# Fitting a helical minibinder to a BLUF domain-containing protein

How does a small binder cover an oily surface without stranding the charges around it? This site, on a BLUF domain-containing protein from Sphingomonas citricola, poses that problem: aromatic and aliphatic side chains on its helices lie among arginines and acidic residues. All structures and binding outcomes here come from computation, not measurement.

Target sequence: MHRLIYVSRSLIAGLPDAVAEIVERSAVRNATAGVTGMLWHDGGHFIQALEGDVDAVAATFGRIMDDPRHTAIDIVANRAIARPMFGAWSMIQADESKVGTESAVFLYGLTHDQDTPGKRRMREVLREAFEA

Starting binder, 69 residues in three helices: SKEIKELKKDVKELKKLAKELIEILESMKPSKDFQDFWEAFFDELPDDPELVKKKLKEIIELLKKEKKQ

Modelled complex:
């Protein structure tokens, strides 16, 4: 089991219907590939966690890297895990819900193993979402 | 409905606790072992919002004590 987390700059800020479409399409593709995860979008940034078999996650991320709806992608975690945290969802959007709040806090804490530029960037994005 | 109003209140309180927890984490030195601790904590969170709030309050207090050391 593998988890990949990235943060990126959104090129679709202010287009909530486009974000919802990404989530719906990702859920379908992820179910076929055996990938689960979450997508966070705060109007200026994406944060995404992908969990599954290492080859399935890598293939999924390859498509994500070429997606023109975001840019400036930083991988902040890419590691083996014992079990999935988001395994109940082929893709869930982290929003103003209980699940969205818990997911954001979880991801924030995961960056507290090291102090790298990418992890600082992700923490800043998540912290600002709670201050808004 | 009454259920929707209660869910919105629960999310509001959870966001408050989440913000407090994030602020504590920002004041702490990064630790290589923290990921395992954090994953274990979240793996054990229940679905019940009242129990989640209780567990978040407990971890906030625990981390405040560790920070003072």
């Amino acid at each position: 089991m593998h988890r990949l987390i990235y943060v990126s700059r959104s090129l679709i800020a202010g287009l909530p219907d486009a974000v919802a479409e990404i989530v719906e399409r990702s859920a379908v593709r992820n179910a076929t590939a055996g990938v689960t995860g979450m997508l966070w979008h705060d109007g200026g940034h994406f944060i995404q966690a992908l969990e599954g078999d290492v080859d399935a996650v890598a293939a999924t991320f390859g498509r994500i890297m070429d997606d023109p709806r975001h840019t400036a992608i930083d991988i902040v975690a890419n590691r083996a895990i014992a079990r999935p945290m988001f395994g109940a969802w082929s893709m869930i959007q982290a929003d103003e819900s209980k699940v969205g709040t818990e997911s954001a806090v979880f991801l924030y804490g995961l960056t507290h193993d090291q102090d790298t530029p990418g992890k600082r960037r992700m923490r800043e994005v998540l912290r600002e979402a709670f201050e808004a | 409905s009454k259920e929707i109003k209660e869910l919105k209140k629960d999310v509001k309180e959870l966001k408050k606790l989440a913000k407090e927890l994030i602020e504590i984490l920002e004041s702490m030195k990064p630790s290589k072992d923290f990921q395992d601790f954090w994953e274990a904590f979240f793996d054990e969170l229940p679905d019940d919002p009242e129990l989640v709030k209780k567990k978040l309050k407990e971890i906030i207090e625990l981390l405040k004590k560790e920070k003072k050391q």

Each step makes two substitutions in the binder and compares the result with the parent, the best design so far.

## The first helix and the loop beyond it

The opening step puts arginine in place of Lys15, which forms a salt bridge with target Glu96, and threonine in place of Pro30, a loop residue resting on target Gln114. Is predicted binding stronger or weaker?

Stronger, and this becomes the parent. Arg15 gives up the salt bridge, lies against the target's Thr101 and Phe130, and hydrogen-bonds to its Ala129 backbone. Thr30 adds target His112. Arginine's reach and flat end may suit this edge, though either substitution could contribute.

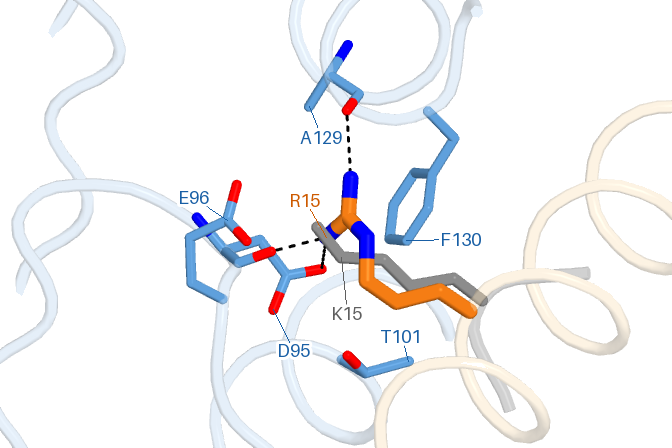
Arginine in place of Lys15 near target Glu96, Thr101, Ala129 and Phe130, with the old side chain gray, the new one orange and target residues blue. Throughout, dashed lines are the polar contacts of just the one model drawn; the text counts only contacts that most of the models share.

Next, phenylalanine goes in place of Ile22, which touches the target's Tyr108, Arg127 and Phe130, and tyrosine in place of Leu56, a third-helix residue with no steady contact. Does modelled binding go up, go down or stay flat?

Up, and both are carried forward. Phe22 keeps isoleucine's partners and adds target Val105 and Leu126, while Tyr56 also reaches Val105. Together the rings probably cover the hydrophobic surface more fully.

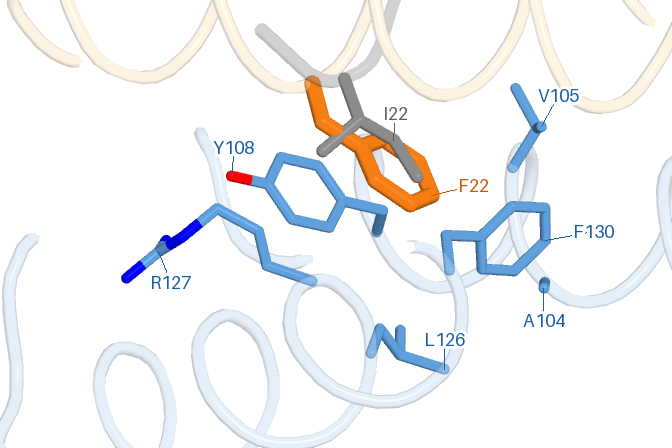
Phenylalanine in place of Ile22, among target Val105, Tyr108, Leu126, Arg127 and Phe130.

Val11 rests on the target's Ser97 and Lys98, and Leu21 grazes its Val105. Do histidine in place of Val11 and serine in place of Leu21 leave predicted affinity intact?

No, it drops sharply. His11 contacts target Glu96 and Ser97 but not Lys98, Ser21 meets Val105, and binder Trp38 loses its hydrogen bond to the Val105 backbone. Removing two hydrophobic side chains may also loosen the binder's own packing.

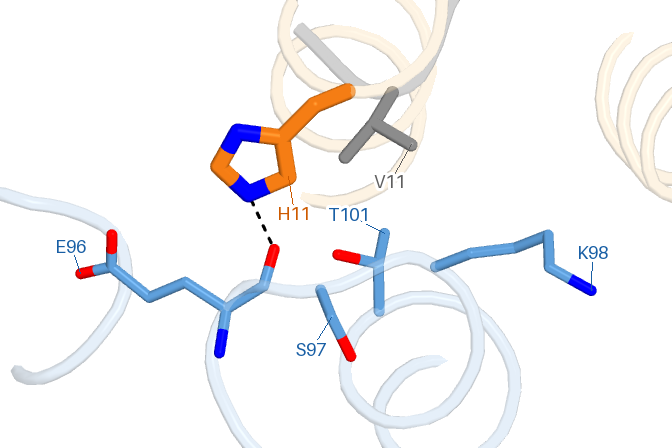
Histidine in place of Val11, beside target Glu96, Ser97 and Lys98.

## Along the first and second helices

Leu14 touches target Thr101. On the second helix, Gln35 hydrogen-bonds to the target's Arg79, Asp113 and Leu110 backbone. Would methionine in place of each improve computed affinity?

No, it drops. Met14 shifts to target Lys98, and Met35 keeps its neighbours but none of the hydrogen bonds. A greasy side chain between charges may be costly, although Met14 could be responsible.

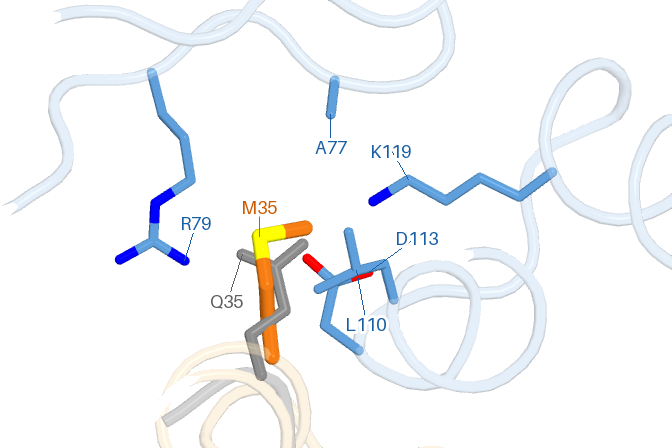
Methionine in place of Gln35, near target Arg79, Leu110 and Asp113.

Now tyrosine goes in place of Phe22, in the hydrophobic patch around target Leu126, and isoleucine in place of Leu25, which lies on target Tyr108 and His112. Which word fits predicted binding, stronger or weaker?

Weaker, by a wide margin. Tyr22 loses Leu126, while Ile25 keeps leucine's contacts. The hydroxyl may fit poorly in the patch, but isoleucine's branching could also strain the helix.

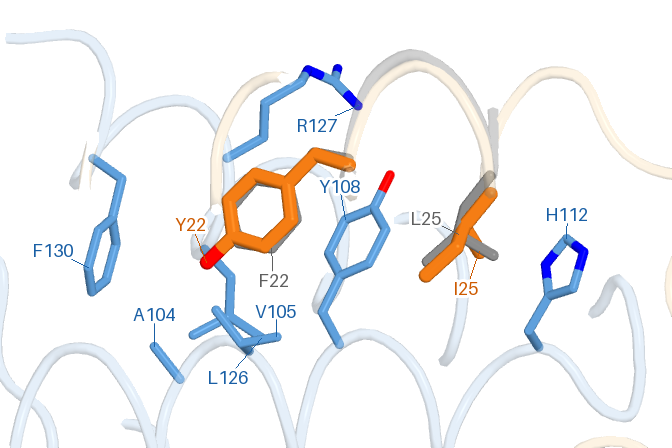
Tyrosine in place of Phe22 and isoleucine in place of Leu25, with target Tyr108, His112, Leu126 and Phe130.

Ala18 sits against target Phe130, and Lys32 only brushes target Asp113. With glutamate in place of both, is modelled binding up, down or flat?

Down. Glu18 contacts target Thr101 and Val105 instead, and binder Arg15 loses its hold on Ala129 and Phe130. Glu32 stays peripheral. A carboxylate probably suits the space around position 18 less well than a methyl group.

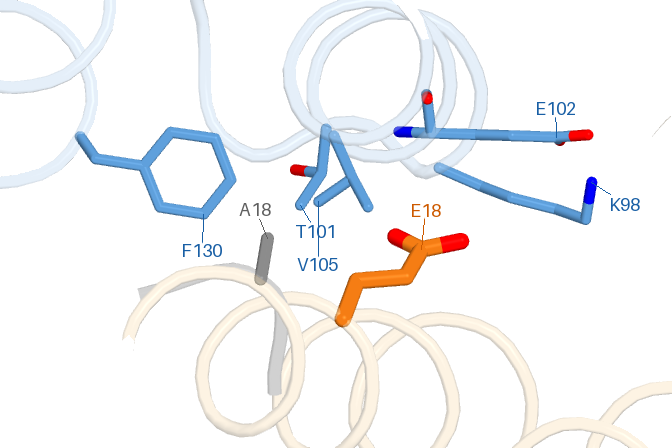
Glutamate in place of Ala18, near target Thr101, Val105 and Phe130.

Consider phenylalanine in place of Leu21, which skims target Val105, and valine in place of Asp36, which pairs with target Arg79. Does predicted affinity survive intact?

No, it falls. Phe21 reaches Val105, but binder Tyr56 loses that contact, and Val36 has no steady partner. The ring may merely trade one contact for another while a salt bridge disappears.

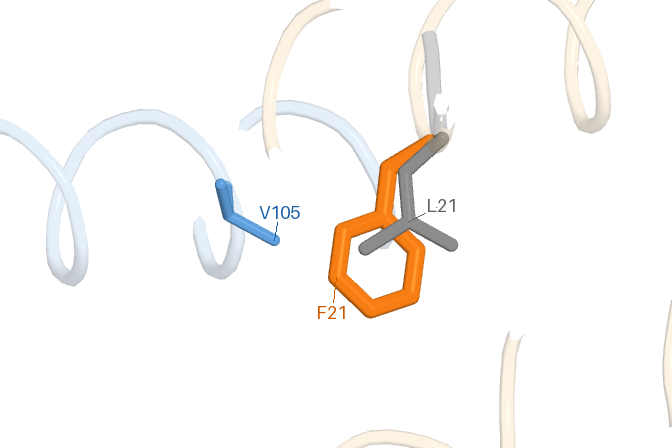
Phenylalanine in place of Leu21, next to target Val105.

Lys19 leans on target Phe130. Leu25 lies on target Tyr108 and His112, its backbone hydrogen-bonded to the histidine. Do arginine in place of Lys19 and methionine in place of Leu25 improve computed affinity?

No, it holds steady, so the parent stays. Arg19 adds a hydrogen bond to the Phe130 backbone, and Met25 reproduces leucine's contacts, apparently serving as well.

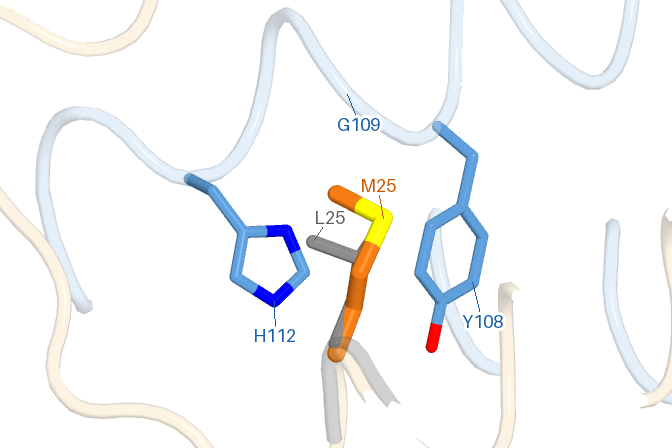
Methionine in place of Leu25, beside target Tyr108 and His112.

## Around the target's central helix

This step puts leucine in place of Lys32, at the fringe of target Asp113, and tyrosine in place of Phe42, which covers target Met85, Glu102, Val105 and Phe106. Should predicted binding be stronger or weaker?

Neither; it is about equal. Leu32 finds target Gln114, and Tyr42 loses Val105 but keeps the rest. Position 42 seems to have room for a polar group.

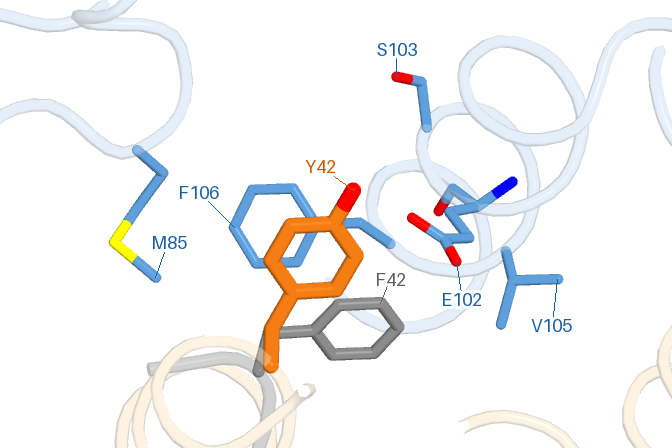
Tyrosine in place of Phe42, with target Met85, Glu102, Val105 and Phe106.

Met28, in the loop, hardly reaches target His112, while Tyr56 rests on target Val105. Up, down or flat: where does modelled binding go with leucine in place of Met28 and aspartate in place of Tyr56?

Flat. The Leu28 backbone hydrogen-bonds to His112. Asp56 sits near the like charge of target Glu102, but binder Lys55 pairs with that glutamate, perhaps compensating. Tyr56 appears dispensable here.

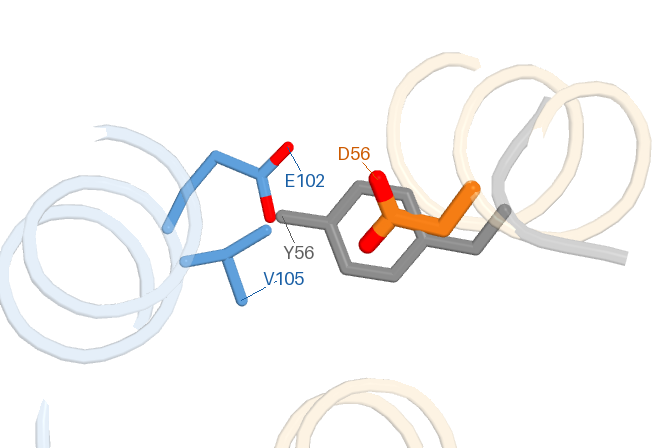
Aspartate in place of Tyr56, near target Glu102 and Val105.

Glu39 forms salt bridges with the target's Arg3 and Arg79 and touches its Phe106. Leu25 covers target Tyr108 and His112. Is predicted affinity intact with aspartate in place of Glu39 and glycine in place of Leu25?

No, it drops steeply. Both new residues make only glancing contact. Aspartate keeps the charge but seems too short for the salt bridges, while glycine removes packing and generally destabilizes helices.

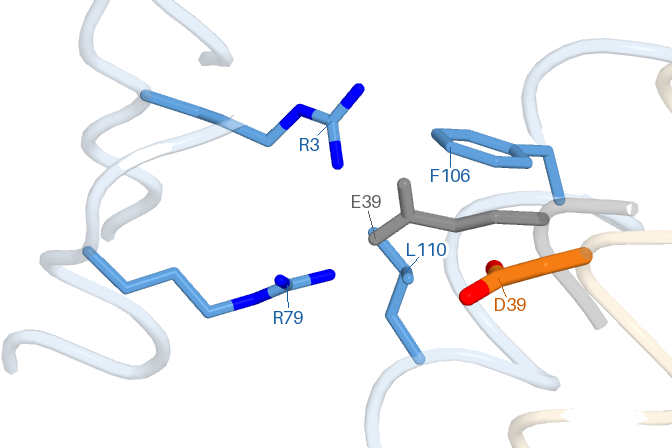
Aspartate in place of Glu39, with target Arg3, Arg79 and Phe106.

Phe22 fills the patch lined by target Val105, Tyr108, Leu126 and Phe130, and Pro49 touches target Lys98. Can glutamate in place of Phe22 and valine in place of Pro49 improve computed affinity?

No, it falls heavily. The binder's placement is too uncertain to read contacts from. Forcing a charge into the hydrophobic patch is a plausible cause, though Val49 is not tested alone.

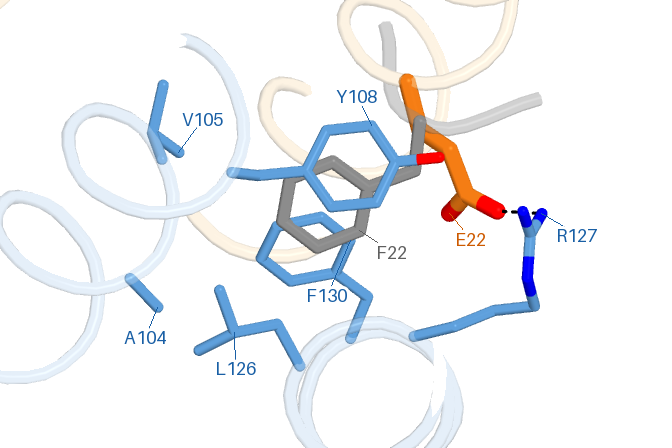
Glutamate in place of Phe22, shown with target Val105, Tyr108, Leu126 and Phe130.

Take leucine in place of Met28, at the margin of target His112, with tyrosine in place of Val52, which grazes target Lys98 and Glu102. Is binding predicted to be stronger or weaker?

About equal. Leu28 engages His112 and Tyr52 lies on Lys98, but the binder's Pro49, Tyr56 and Phe42 lose contact with Lys98, Val105 and Met85, respectively. Gains and losses may cancel.

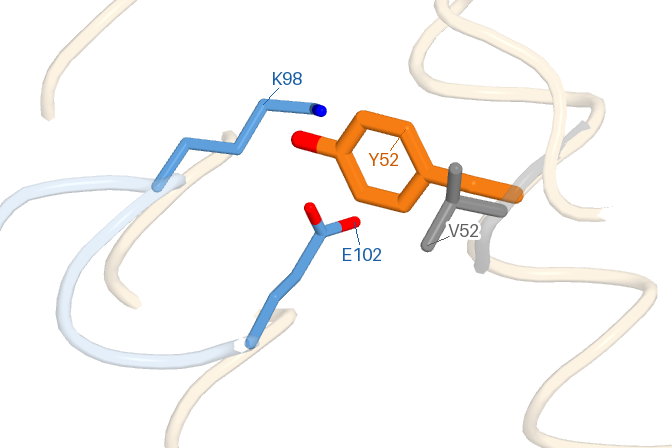
Tyrosine in place of Val52, beside target Lys98 and Glu102.

## The second helix and the charged rim

Gln35 hydrogen-bonds to target Arg79, Leu110 and Asp113, and Phe42 covers target Met85, Glu102, Val105 and Phe106. With arginine in place of Gln35 and histidine in place of Phe42, is modelled binding up, down or flat?

Up, giving a new parent. Arg35 forms a salt bridge with Asp113, despite approaching the positive Arg79, which loses its pairing with binder Asp36. His42 keeps all but Glu102. The new bridge or the smaller, more polar ring may help, but the contacts do not settle which.

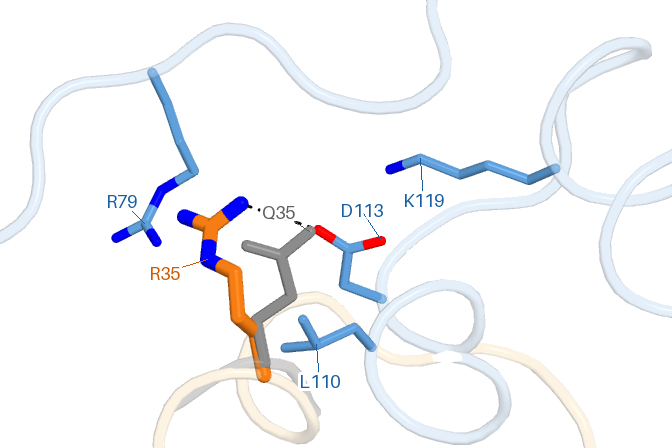
Arginine in place of Gln35, near target Arg79, Leu110 and Asp113.

Thr30 touches target His112, Gln114 and Asp115, and Lys32 makes a backbone hydrogen bond with target Asp113. Do proline in place of Thr30 and glutamate in place of Lys32 preserve predicted affinity?

Yes, it is intact, and the parent is retained. Pro30 loses Asp115 and Glu32 loses the hydrogen bond, so these edge contacts probably contribute little.

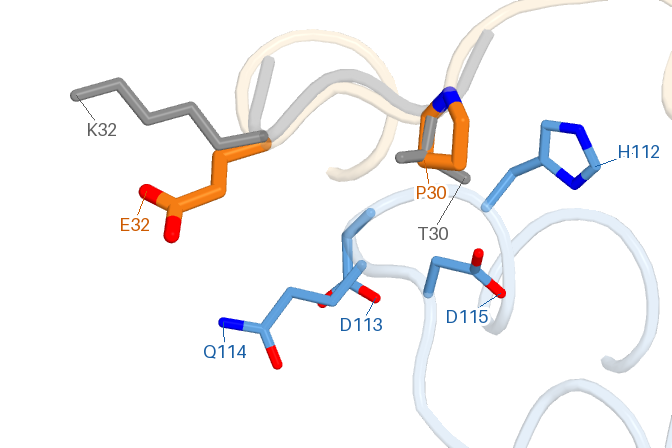
Proline in place of Thr30 and glutamate in place of Lys32, along target His112, Asp113, Gln114 and Asp115.

Phe34 lies over target Gly109 and His112, and Pro49 meets target Lys98. Does computed affinity improve with leucine in place of Phe34 and aspartate in place of Pro49?

No, it drops. Asp49 gains a salt bridge with Lys98, but binder Asp47 loses its backbone hydrogen bond there. Leu34 no longer reaches Gly109, and binder Leu25 stops packing against His112. Glycine leaves a hollow that a ring probably fills better.

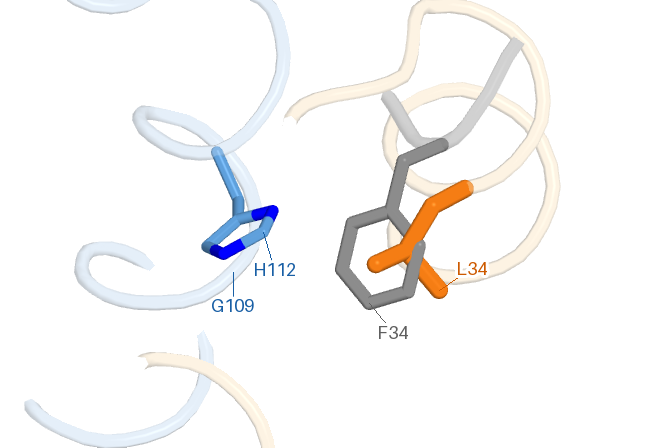
Leucine in place of Phe34, with target Gly109 and His112.

Try proline in place of Thr30, which runs along target His112, Gln114 and Asp115, and glycine in place of Arg35, the partner of target Asp113. Is predicted binding stronger or weaker?

Neither. Pro30 keeps only Gln114, and Gly35 merely grazes target Leu110. The Arg35 salt bridge therefore seems unnecessary, which cautions against crediting it with the earlier gain.

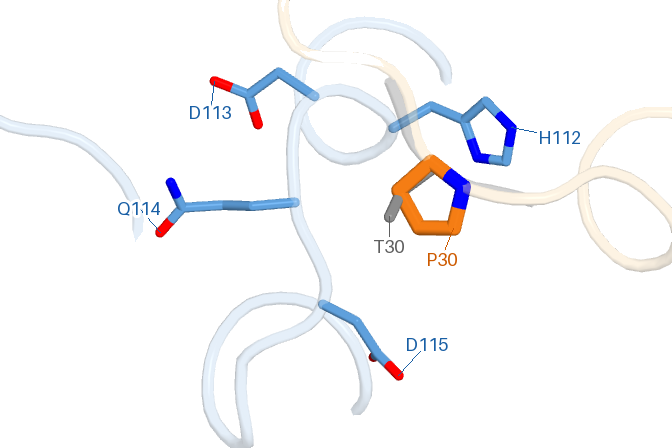
Proline in place of Thr30, beside target His112, Gln114 and Asp115.

Phe22 contacts target Ala104, Val105, Tyr108, Leu126, Arg127 and Phe130, while Asp43 brushes target Arg83 and Met85. With tryptophan in place of Phe22 and arginine in place of Asp43, does modelled binding rise, fall or stay flat?

It falls. Trp22 loses Val105, and binder Glu26 loses its salt bridge to target Arg123. Arg43 hydrogen-bonds to the Arg83 backbone but brings positive charge near both that residue and target Arg3. Excess bulk, repulsion or both could explain the loss.

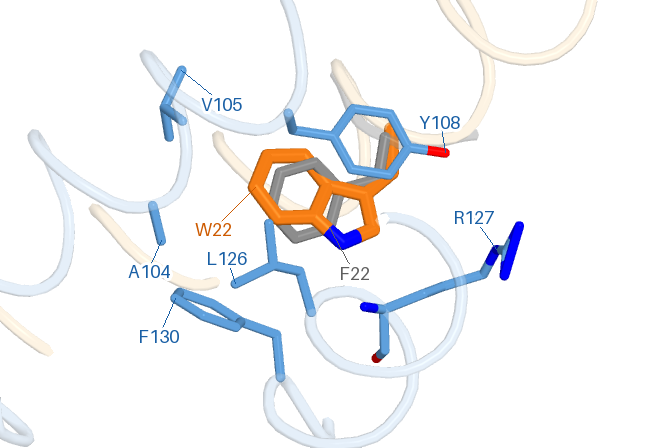
Tryptophan in place of Phe22, among target Val105, Tyr108, Leu126, Arg127 and Phe130.

## What the surface asks for

The best design carries Arg15, Phe22, Thr30, Arg35, His42 and Tyr56. It is predicted to bind far better than the start, with a confidently modelled interface.

Its sequence: SKEIKELKKDVKELRKLAKELFEILESMKTSKDFRDFWEAFHDELPDDPELVKKKYKEIIELLKKEKKQ

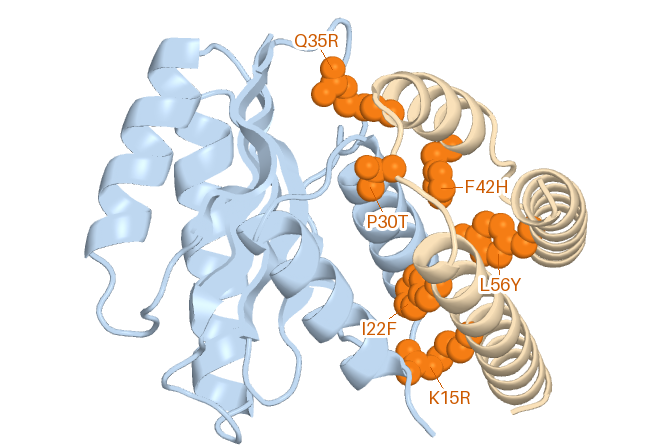
The final complex, with the target pale blue, the binder pale orange and side chains that differ from the start as orange spheres.

The predictions favor a closely fitted hydrophobic centre. Binder Phe22 fills the patch between target Val105, Tyr108, Leu126 and Phe130, with a small alanine beside it at 18. Leucine or methionine at 25 covers target Tyr108 and His112, and Phe34 covers Gly109. Binder Trp38, never varied, lies on target Val105 and Phe106 and hydrogen-bonds to their backbone.

At the rim they favor long polar side chains: binder Arg15 reaching the target's Ala129 backbone, Glu39 reaching its Arg3 and Arg79, and the untested Glu26 reaching its Arg123 and Arg127. Position 42 accepts several rings, with histidine in the best design, while 28, 30, 32, 52 and 56 look tolerant.

Since substitutions come in pairs, the warnings are inferences. The predictions argue against acids at 18 or 22, rings larger than phenylalanine at 22, shortened side chains at 25, 34 or 39, and added positive charge at 43 beside the target's arginines.